Mutating a nanobody against an archaeal hydrogenase maturation protease

The target, a hydrogenase maturation protease from a Candidatus Diapherotrites archaeon: MEASNGKKQVLVFGNPLIENDSIALKVAHFIHKKNGSSFAFEFVNSPEELEKYGKELLIMDAVNGLDRVQVLESLDSIRLAPRITTHDFDLAFNLKLLEKTKRIDKVRIIAIPQEMSVQMAVFSVEKLLKRMKKAK

The starting nanobody: QVQLQESGGGLVQPGGSLRLSCAASGSISGDNIMGWYRQVPGKERELVATISSDDGALFADSARGRFTISRGNAKNTVYLQMNNLKPEDTAVYYCWSIGLKTGSPGTWGQGTQVTVSS

Co-folded model of the target and the binder:
């Protein structure tokens, strides 16, 4: 579901207390503070309740084992990241459960390589978000 | 290095307010993110609110509308104003800080207890 002010909502996961699990949080802060952003960011602590955010979800999360920022648009693609942190495993499990029970229709995950520099990640995510805005 | 010290916790009745403070000592990078997480007994830690050095704030759903986060003028202090407190807000609240340019984990303080009870 989009935010009430007309901006698209991005659901951000990450734990700054865990090594290499903070890049999505940092990217959200960089993009949030820029003028003119068409996206609103919200931190999500419990993936078990994702359905309250609507049937079409846009998620941002750090992922191990990628060499570039990319959008994962299939829940089967989520299975291909078994080296994600414990909370990322819970995210994949909960998204598949919500899809199986028809509680969500569509999920897209902006996957950020966990070792990518913040500057590169911001640049790449901004490009992706602009493309998603145009594709409306 | 950076040391964080929380204060302002205590016992408060439902509907009341508390203001938590976190002071950072030592060298702080000029561009950082500070924030609060809390831990309710028997549950995993959850992020409450975060704030960047230019006062951009992001919130978890549980805090939206009731809590605000701000930084002091020197940017080495962060405050969490908690209003309309409920028993489910009872937790240990931890301040944390992380530098924007590093992949290293952030640091956190010792925590301050907030208890909401009639």
């Amino acid at each position: 579901m989009e935010a009430s002010n007309g901006k698209k909502q991005v659901l951000v996961f990450g734990n700054p207390l865990i090594e290499n699990d903070s890049i999505a949080l940092k990217v959200a802060h960089f993009i949030h503070k820029k003028n003119g952003s068409s996206f609103a960011f919200e931190f999500v602590n419990s993936p078990e309740e994702l359905e309250k955010y609507g049937k079409e979800l846009l998620i941002m999360d750090a992922v191990n084992g990628l060499d570039r920022v990319q959008v994962l648009e299939s829940l089967d693609s989520i299975r291909l990241a078994p080296r994600i942190t414990t909370h990322d495993f819970d995210l994949a499990f909960n998204l598949k459960l919500l899809e199986k029970t028809k509680r969500i229709d569509k999920v897209r995950i902006i996957a950020i390589p966990q070792e990518m520099s913040v500057q590169m990640a911001v640049f790449s995510v901004e490009k992706l978000l602009k493309r998603m805005k145009k594709a409306k | 290095q950076v040391q964080l010290q929380e204060s302002g916790g205590g016992l408060v009745q439902p509907g009341g307010s508390l203001r938590l403070s976190c002071a950072a000592s030592g060298s702080i990078s000029g561009d950082n993110i500070m924030g609060w997480y809390r831990q309710v007994p028997g549950k995993e830690r959850e992020l409450v609110a975060t704030i960047s050095s230019d006062d951009g704030a992001l919130f978890a759903d549980s805090a939206r509308g009731r809590f605000t986060i701000s930084r002091g003028n020197a940017k080495n202090t962060v405050y969490l104003q908690m209003n309309n407190l409920k028993p489910e807000d009872t937790a240990v609240y931890y301040c944390w800080s992380i530098g924007l340019k590093t992949g290293s984990p952030g640091t956190w303080g010792q925590g301050t207890q907030v208890t909401v009870s009639s």

Numbering is sequential along each chain, not an antibody scheme. The nanobody's CDRs sit against a target helix carrying L25, K26, A28, H29, F30, H32 and K33. Its framework and CDR3 meet the target's P16–N20 loop, while framework and CDR2 meet the F41–F43 strand. Every structure and binding effect here is predicted; nothing has been measured.

All mutations are in the binder. Each variant is compared with the parent sequence, meaning the best design so far.

1. S52N and G103N. In CDR2, S52 rests against target H29, while G103 in CDR3 only grazes target N20 and K26. The prediction places this variant level with the parent sequence, which stays. N52 keeps the H29 contact and adds a hydrogen bond to its backbone, and N103 brushes target E19. A modest polar side chain seems to fit at 52, though the extra bond brings no evident gain.

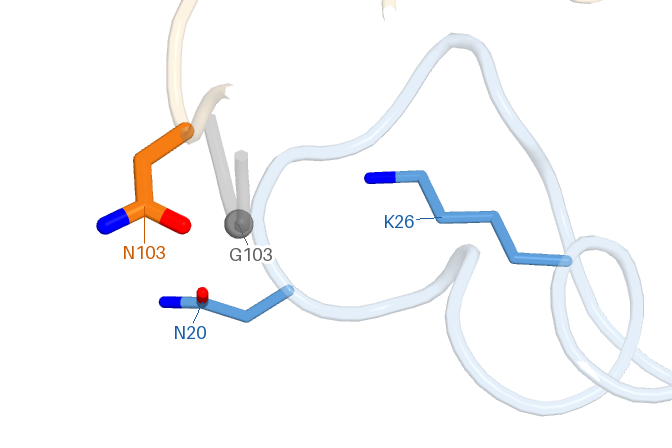
G103N beside target N20 and K26, with the old side chain gray, the new one orange and target residues blue. Dashes in these pictures mark polar contacts in a single prediction; the text follows the consensus of the predictions, so the two can differ.

2. L58I and T102S. L58 in CDR2 lies between target helix and strand, touching A28, H29, H32, F41 and F43. T102 in CDR3 makes a backbone hydrogen bond to target K26. Were the binder to take on both, predicted binding would improve, so both enter the parent sequence. I58 keeps leucine's partners and adds target E42, while S102 only skims K26. Isoleucine may fit this largely hydrophobic patch better, but neither mutation can be credited separately.

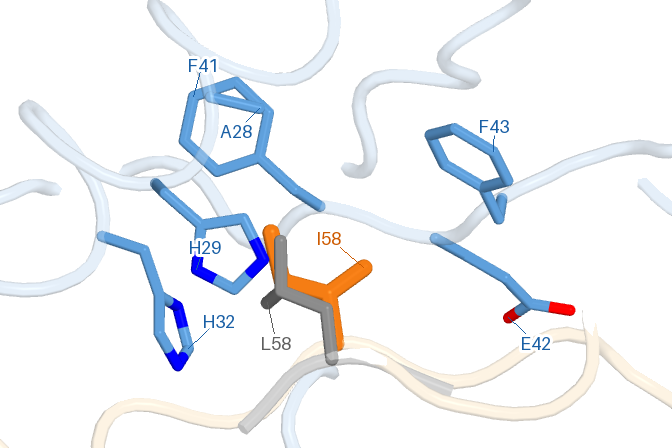
L58I among target A28, H29, H32, F41, E42 and F43.

3. T50Q, S52H and W96V. T50 in CDR2 touches target L25 and hydrogen-bonds to H29, which S52 also contacts. W96 in CDR3 covers target P16 and L25. This set is predicted to be strongly affinity-reducing and is dropped. No reliable binding pose emerges, so there are no new contacts to read. Two larger residues could crowd H29, and valine offers much less hydrophobic surface than tryptophan.

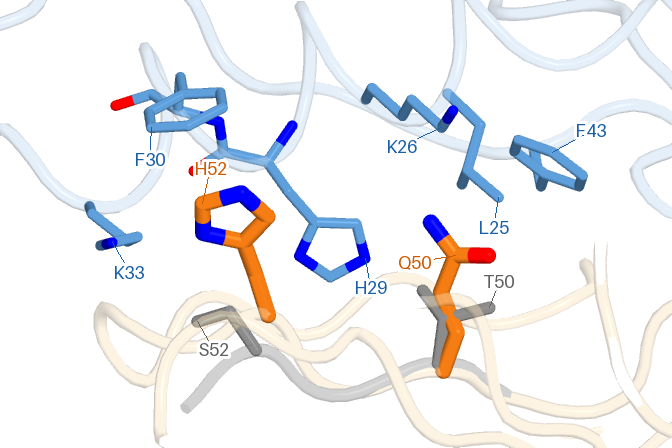
T50Q and S52H, laid onto the earlier pose, with target L25, K26, H29, F30, K33 and F43.

4. T50L, I58R and P105T. T50 bonds to target H29, I58 fills the patch between helix and strand, and P105 in CDR3 leans on target E19. The prediction puts the variant far below the parent sequence. Again the complex cannot be placed with confidence. Leucine lacks threonine's hydroxyl, arginine brings charge to a hydrophobic patch, and losing proline may loosen CDR3. Any of these could be responsible.

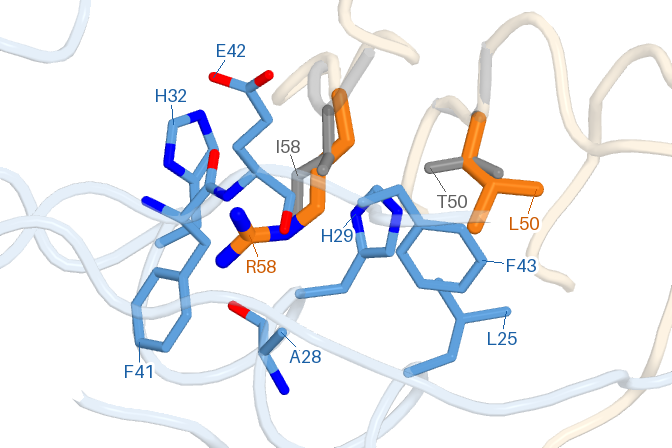
I58R and T50L, laid onto the earlier pose, with target L25, A28, H29, H32, F41, E42 and F43.

5. I58L and G103N. I58 spans the target's helix and strand, and G103 lightly touches target E19, N20 and K26. With these mutations, expected binding would hardly change, so the parent sequence stands. L58 gives up target E42, N103 forms a backbone-to-backbone hydrogen bond with N20, and binder P105 picks up I18. Unless the effects cancel, leucine and isoleucine serve about equally, which cautions against crediting L58I for variant 2.

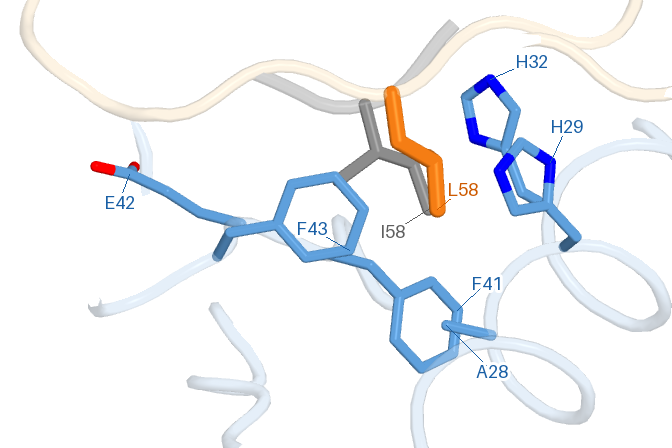
I58L with target A28, H29, H32, F41, E42 and F43.

6. G56V and F59I, both in CDR2. G56 grazes target H29 and H32, and F59 pairs its backbone with target F43. The computed verdict is a large loss of affinity, and the pair is discarded. V56 gains a backbone hydrogen bond to H29 and contacts with H32 and K33. However, I59 loses the strand pairing, and binder A57 loses its backbone bond to H32. These losses may outweigh what valine adds.

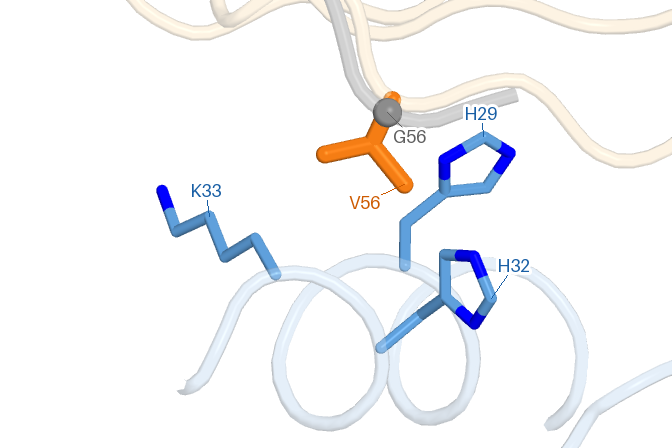
G56V with target H29, H32 and K33.

7. G56S and A57L. G56 has little target contact, while A57 beside it makes a backbone hydrogen bond to target H32. This variant is predicted to fall well below the parent sequence. S56 just brushes H32, and L57 presses against H29 and H32 without the bond. Binder L47, S52 and I58 lose target P16, H29 and F41 respectively, suggesting that the altered loop seats the whole binder less well.

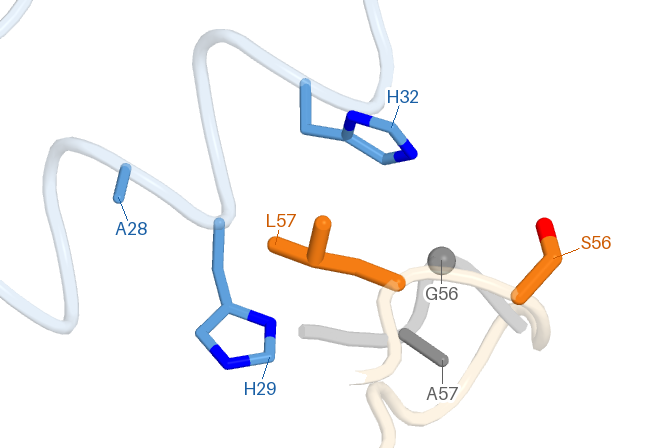
A57L and G56S with target A28, H29 and H32.

8. S52V and D54E. S52 touches target H29, and D54 in CDR2 forms a salt bridge with target K33. Were the binder to adopt these, the predicted result would be a large loss of binding, so neither is kept. The variant finds no dependable pose. Glutamate preserves the charge but may place it badly, and branched, nonpolar valine may sit poorly against the histidine.

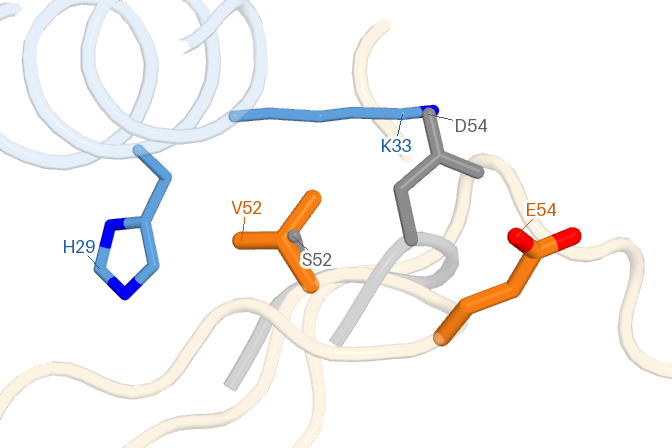
S52V and D54E with target H29 and K33.

9. G56E, I58L and G103T. G56 skims target H29 and H32, I58 lies between helix and strand, and G103 skims target E19, N20 and K26. The set is predicted to be affinity-reducing and is not retained. E56 reaches H32 and K33 but forms no salt bridge, L58 loses F41 and E42, and T103 remains peripheral. Binder A57's bond to H32 also disappears. Since I58L was tolerated in variant 5, suspicion falls mainly on the other two.

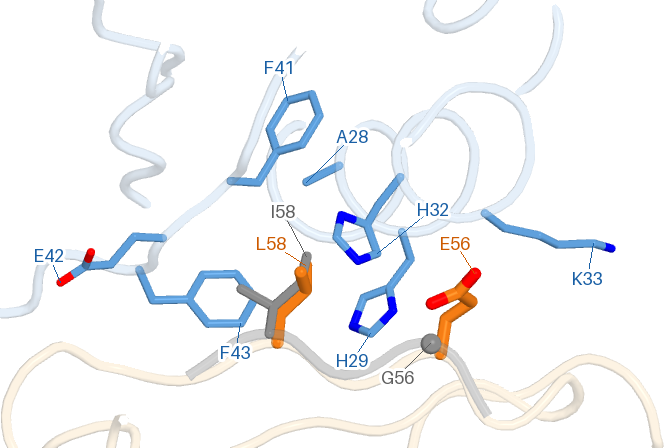
I58L and G56E with target A28, H29, H32, K33, F41, E42 and F43.

10. G56V, L100M and K101F. G56 only grazes the target helix. In CDR3, L100 lies against target K26 and F30, and K101 makes a backbone hydrogen bond to K26. The prediction places this variant above the parent sequence, and all three are carried forward. M100 keeps leucine's partners and adds a backbone bond to K26. F101 contacts target F30, V118 and Q119, plausibly extending the hydrophobic interface. V56 behaves as in variant 6, and A57 again loses its bond to H32, so F59I now looks the likelier cause of that earlier drop.

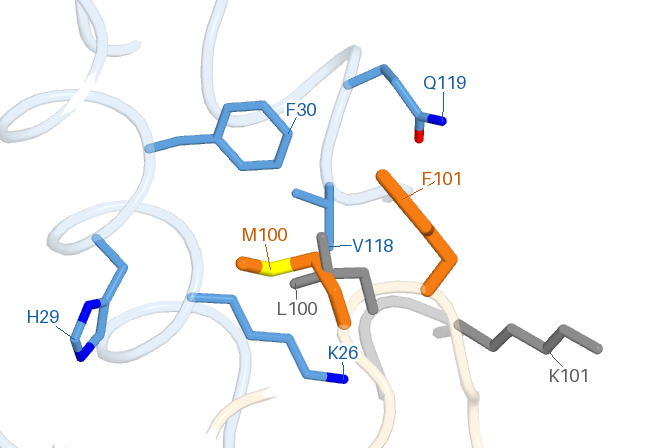
L100M and K101F with target K26, H29, F30, V118 and Q119.

11. I51P, D54S and F59T. I51 in CDR2 scarcely meets target H29, D54 pairs with target K33, and F59 bonds to the backbone of target F43. With all three, binding is expected to weaken greatly, so the parent sequence stays. The binder shifts: P51 still grazes H29, S54 has no lasting contact, and T59 merely brushes N45. Binder D31 takes over the K33 salt bridge, but T50 and S52 lose their bond and contact with H29. Losing several anchors together probably explains the drop.

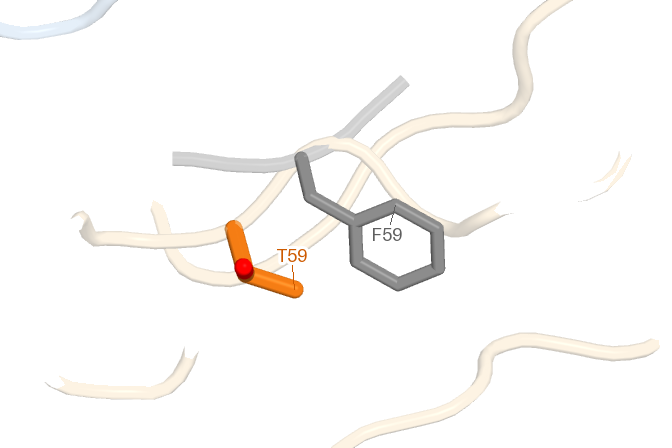
F59T, with the old binder laid onto the new pose and no target residue close enough to draw.

12. S52F and T107S. S52 sits against target H29, and T107 in CDR3 lightly touches target L17. The pair is computed to reduce affinity sharply and is dropped. F52 still contacts H29, while S107 loses steady contact. Binder T50 loses its hydrogen bond to H29, and binder I33 loses both L25 and H29. The bulky ring probably pushes its neighbours off the helix.

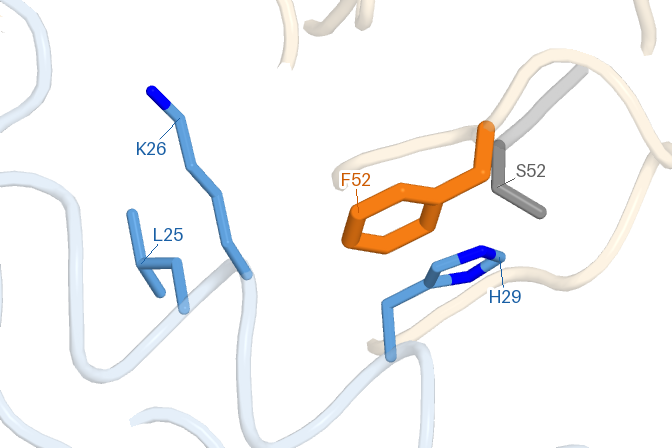
S52F with target L25, K26 and H29.

13. V56D and F59V. V56 contacts target H32 and K33 and bonds to H29 through its backbone, while F59 pairs with target F43. The prediction ranks the variant below the parent sequence. D56 keeps valine's contacts and adds hydrogen bonds to both histidines, but V59 has no steady target contact. Binder E44 also ends up near the like-charged target D90. The new bonds apparently fail to make up for the lost strand pairing.

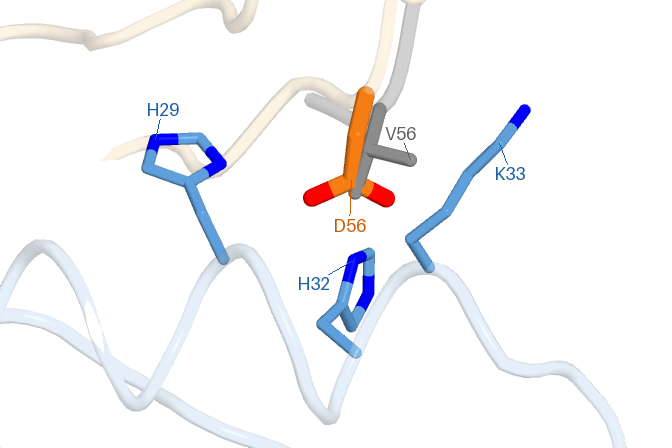
V56D with target H29, H32 and K33.

14. D55G and A57R, both in CDR2. D55 has no lasting target contact, and A57 now only grazes target H32. Were the binder to take these on, predicted binding would improve, so both join the parent sequence. G55 also stays clear of the target, and R57 just brushes H29 and H32. Binder V56 gains packing against H29 and framework Y37 against P16, while a few other contacts go. The contacts don't explain the gain well, though glycine might let the loop turn more comfortably.

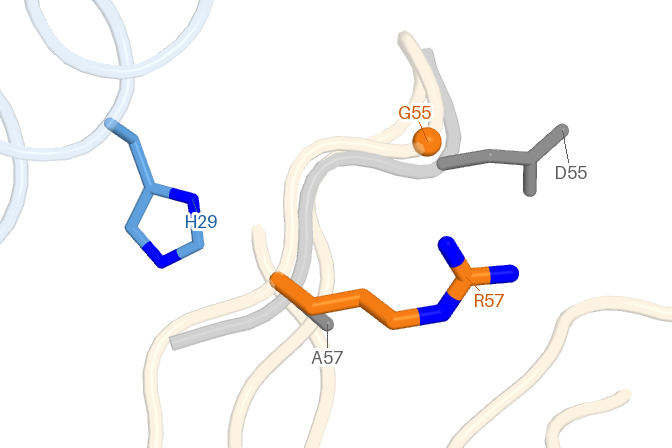
A57R and D55G near target H29.

15. G30S and G103N. Binder G30 in CDR1 makes no steady contact, and G103 now forms a backbone-to-backbone hydrogen bond with target N20. The pair is predicted to be roughly affinity-neutral, leaving the parent sequence unchanged. S30 remains off the interface, and N103 only skims N20. That bond therefore seems to matter little.

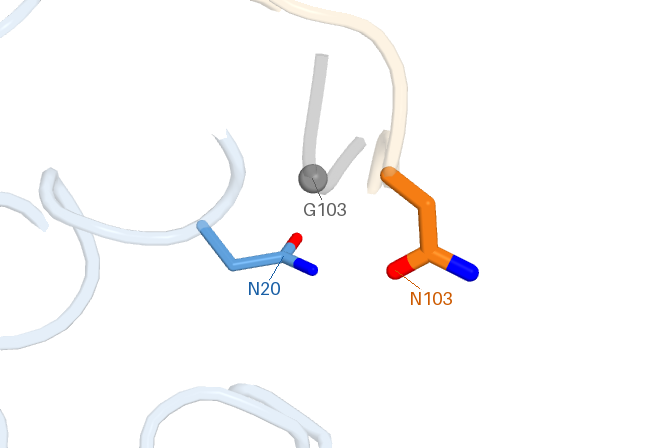
G103N near target N20.

16. T50L, G103F and G106D. T50 hydrogen-bonds to target H29, while the backbones of G103 and G106 in CDR3 bond to target N20 and P16. The prediction puts this variant far below the parent sequence. No trustworthy pose results. Leucine cannot supply the hydroxyl at 50, and replacing both glycines could keep CDR3 from lying close to the target loop.

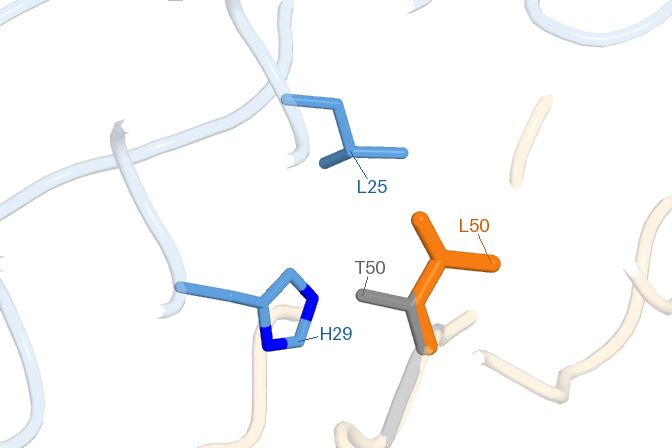
T50L, laid onto the earlier pose, with target L25 and H29.

17. T50Y and V56T. Both original residues hydrogen-bond to target H29, V56 through its backbone, and V56 also lies against H29, H32 and K33. With this pair, a large loss of binding is predicted, and it is discarded. The pose is again too uncertain to interpret. Threonine is about valine's size, so the much larger tyrosine is the likelier problem, despite its hydroxyl.

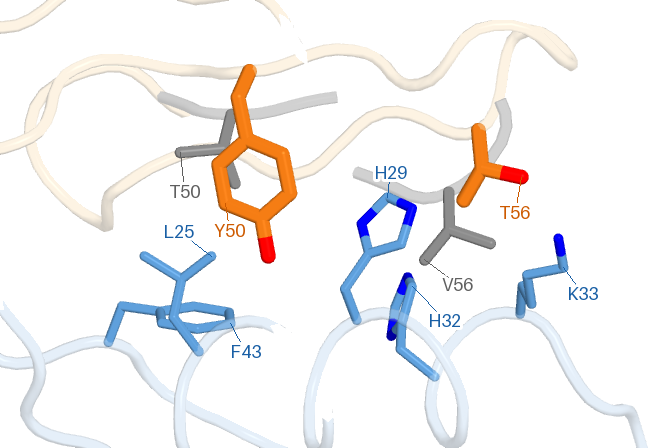
V56T and T50Y with target L25, H29, H32, K33 and F43.

18. V56R and R57L. V56 nestles against target H29, H32 and K33, while R57 just brushes the two histidines. The pair is predicted to be strongly affinity-reducing and is not kept. R56 trades valine's contacts for a hydrogen bond to the backbone of K33, and L57 presses against both histidines. Binder D54 loses the K33 salt bridge to D31, and I58 loses target A28 and H29. As in variant 7, leucine at 57 accompanies what looks like a poorly seated CDR2.

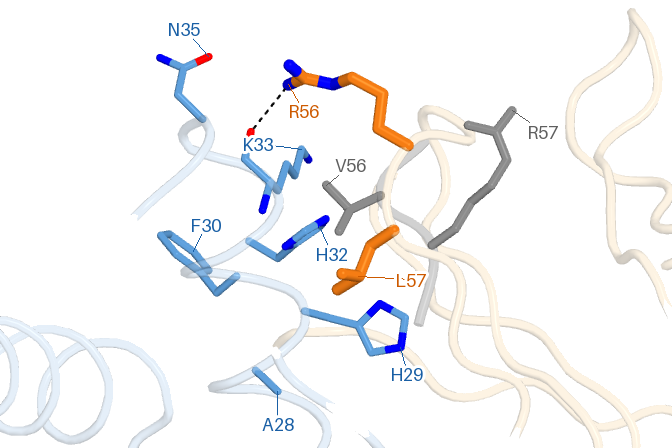
V56R and R57L with target A28, H29, F30, H32, K33 and N35.

The best design overall is variant 14, carrying D55G, G56V, A57R, L58I, L100M, K101F and T102S. It has a confidently modelled interface and is predicted to bind far better than the start.

Its sequence: QVQLQESGGGLVQPGGSLRLSCAASGSISGDNIMGWYRQVPGKERELVATISSDGVRIFADSARGRFTISRGNAKNTVYLQMNNLKPEDTAVYYCWSIGMFSGSPGTWGQGTQVTVSS

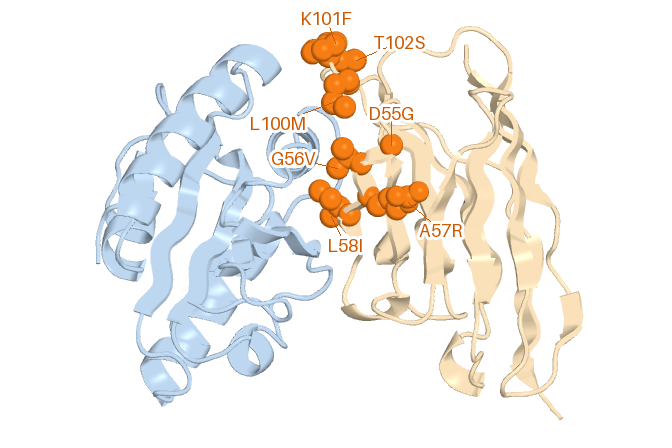
The final complex, with the target pale blue, the binder pale orange and side chains that differ from the start as orange spheres.

So what does this target want? The mutations came in groups, so individual preferences are inferences. Around target H29, the predictions favor compact side chains: threonine at binder position 50, serine or asparagine at 52, and valine at 56. They also favor D54 opposite target K33, isoleucine or leucine at 58, and F59, whose backbone pairs with target F43.

In CDR3, they favor hydrophobic M100 and F101 against target F30, with the phenylalanine reaching V118 and Q119, and backbone hydrogen bonds to K26. Binder W96, Y37 and W108 cover the target's P16–L17 patch, and framework D61 and R64 form salt bridges with target K52 and E42, though of these only W96 was varied. Binder positions 30 and 103 tolerate small polar replacements.

The predictions argue against larger residues at 50, rings or valine at 52, charge at 56 or 58, leucine at 57, and beta-branched residues at 59. Extra hydrogen bonds do not by themselves improve predicted binding, so check whether a mutation keeps its neighbours seated on the target's helix and strand.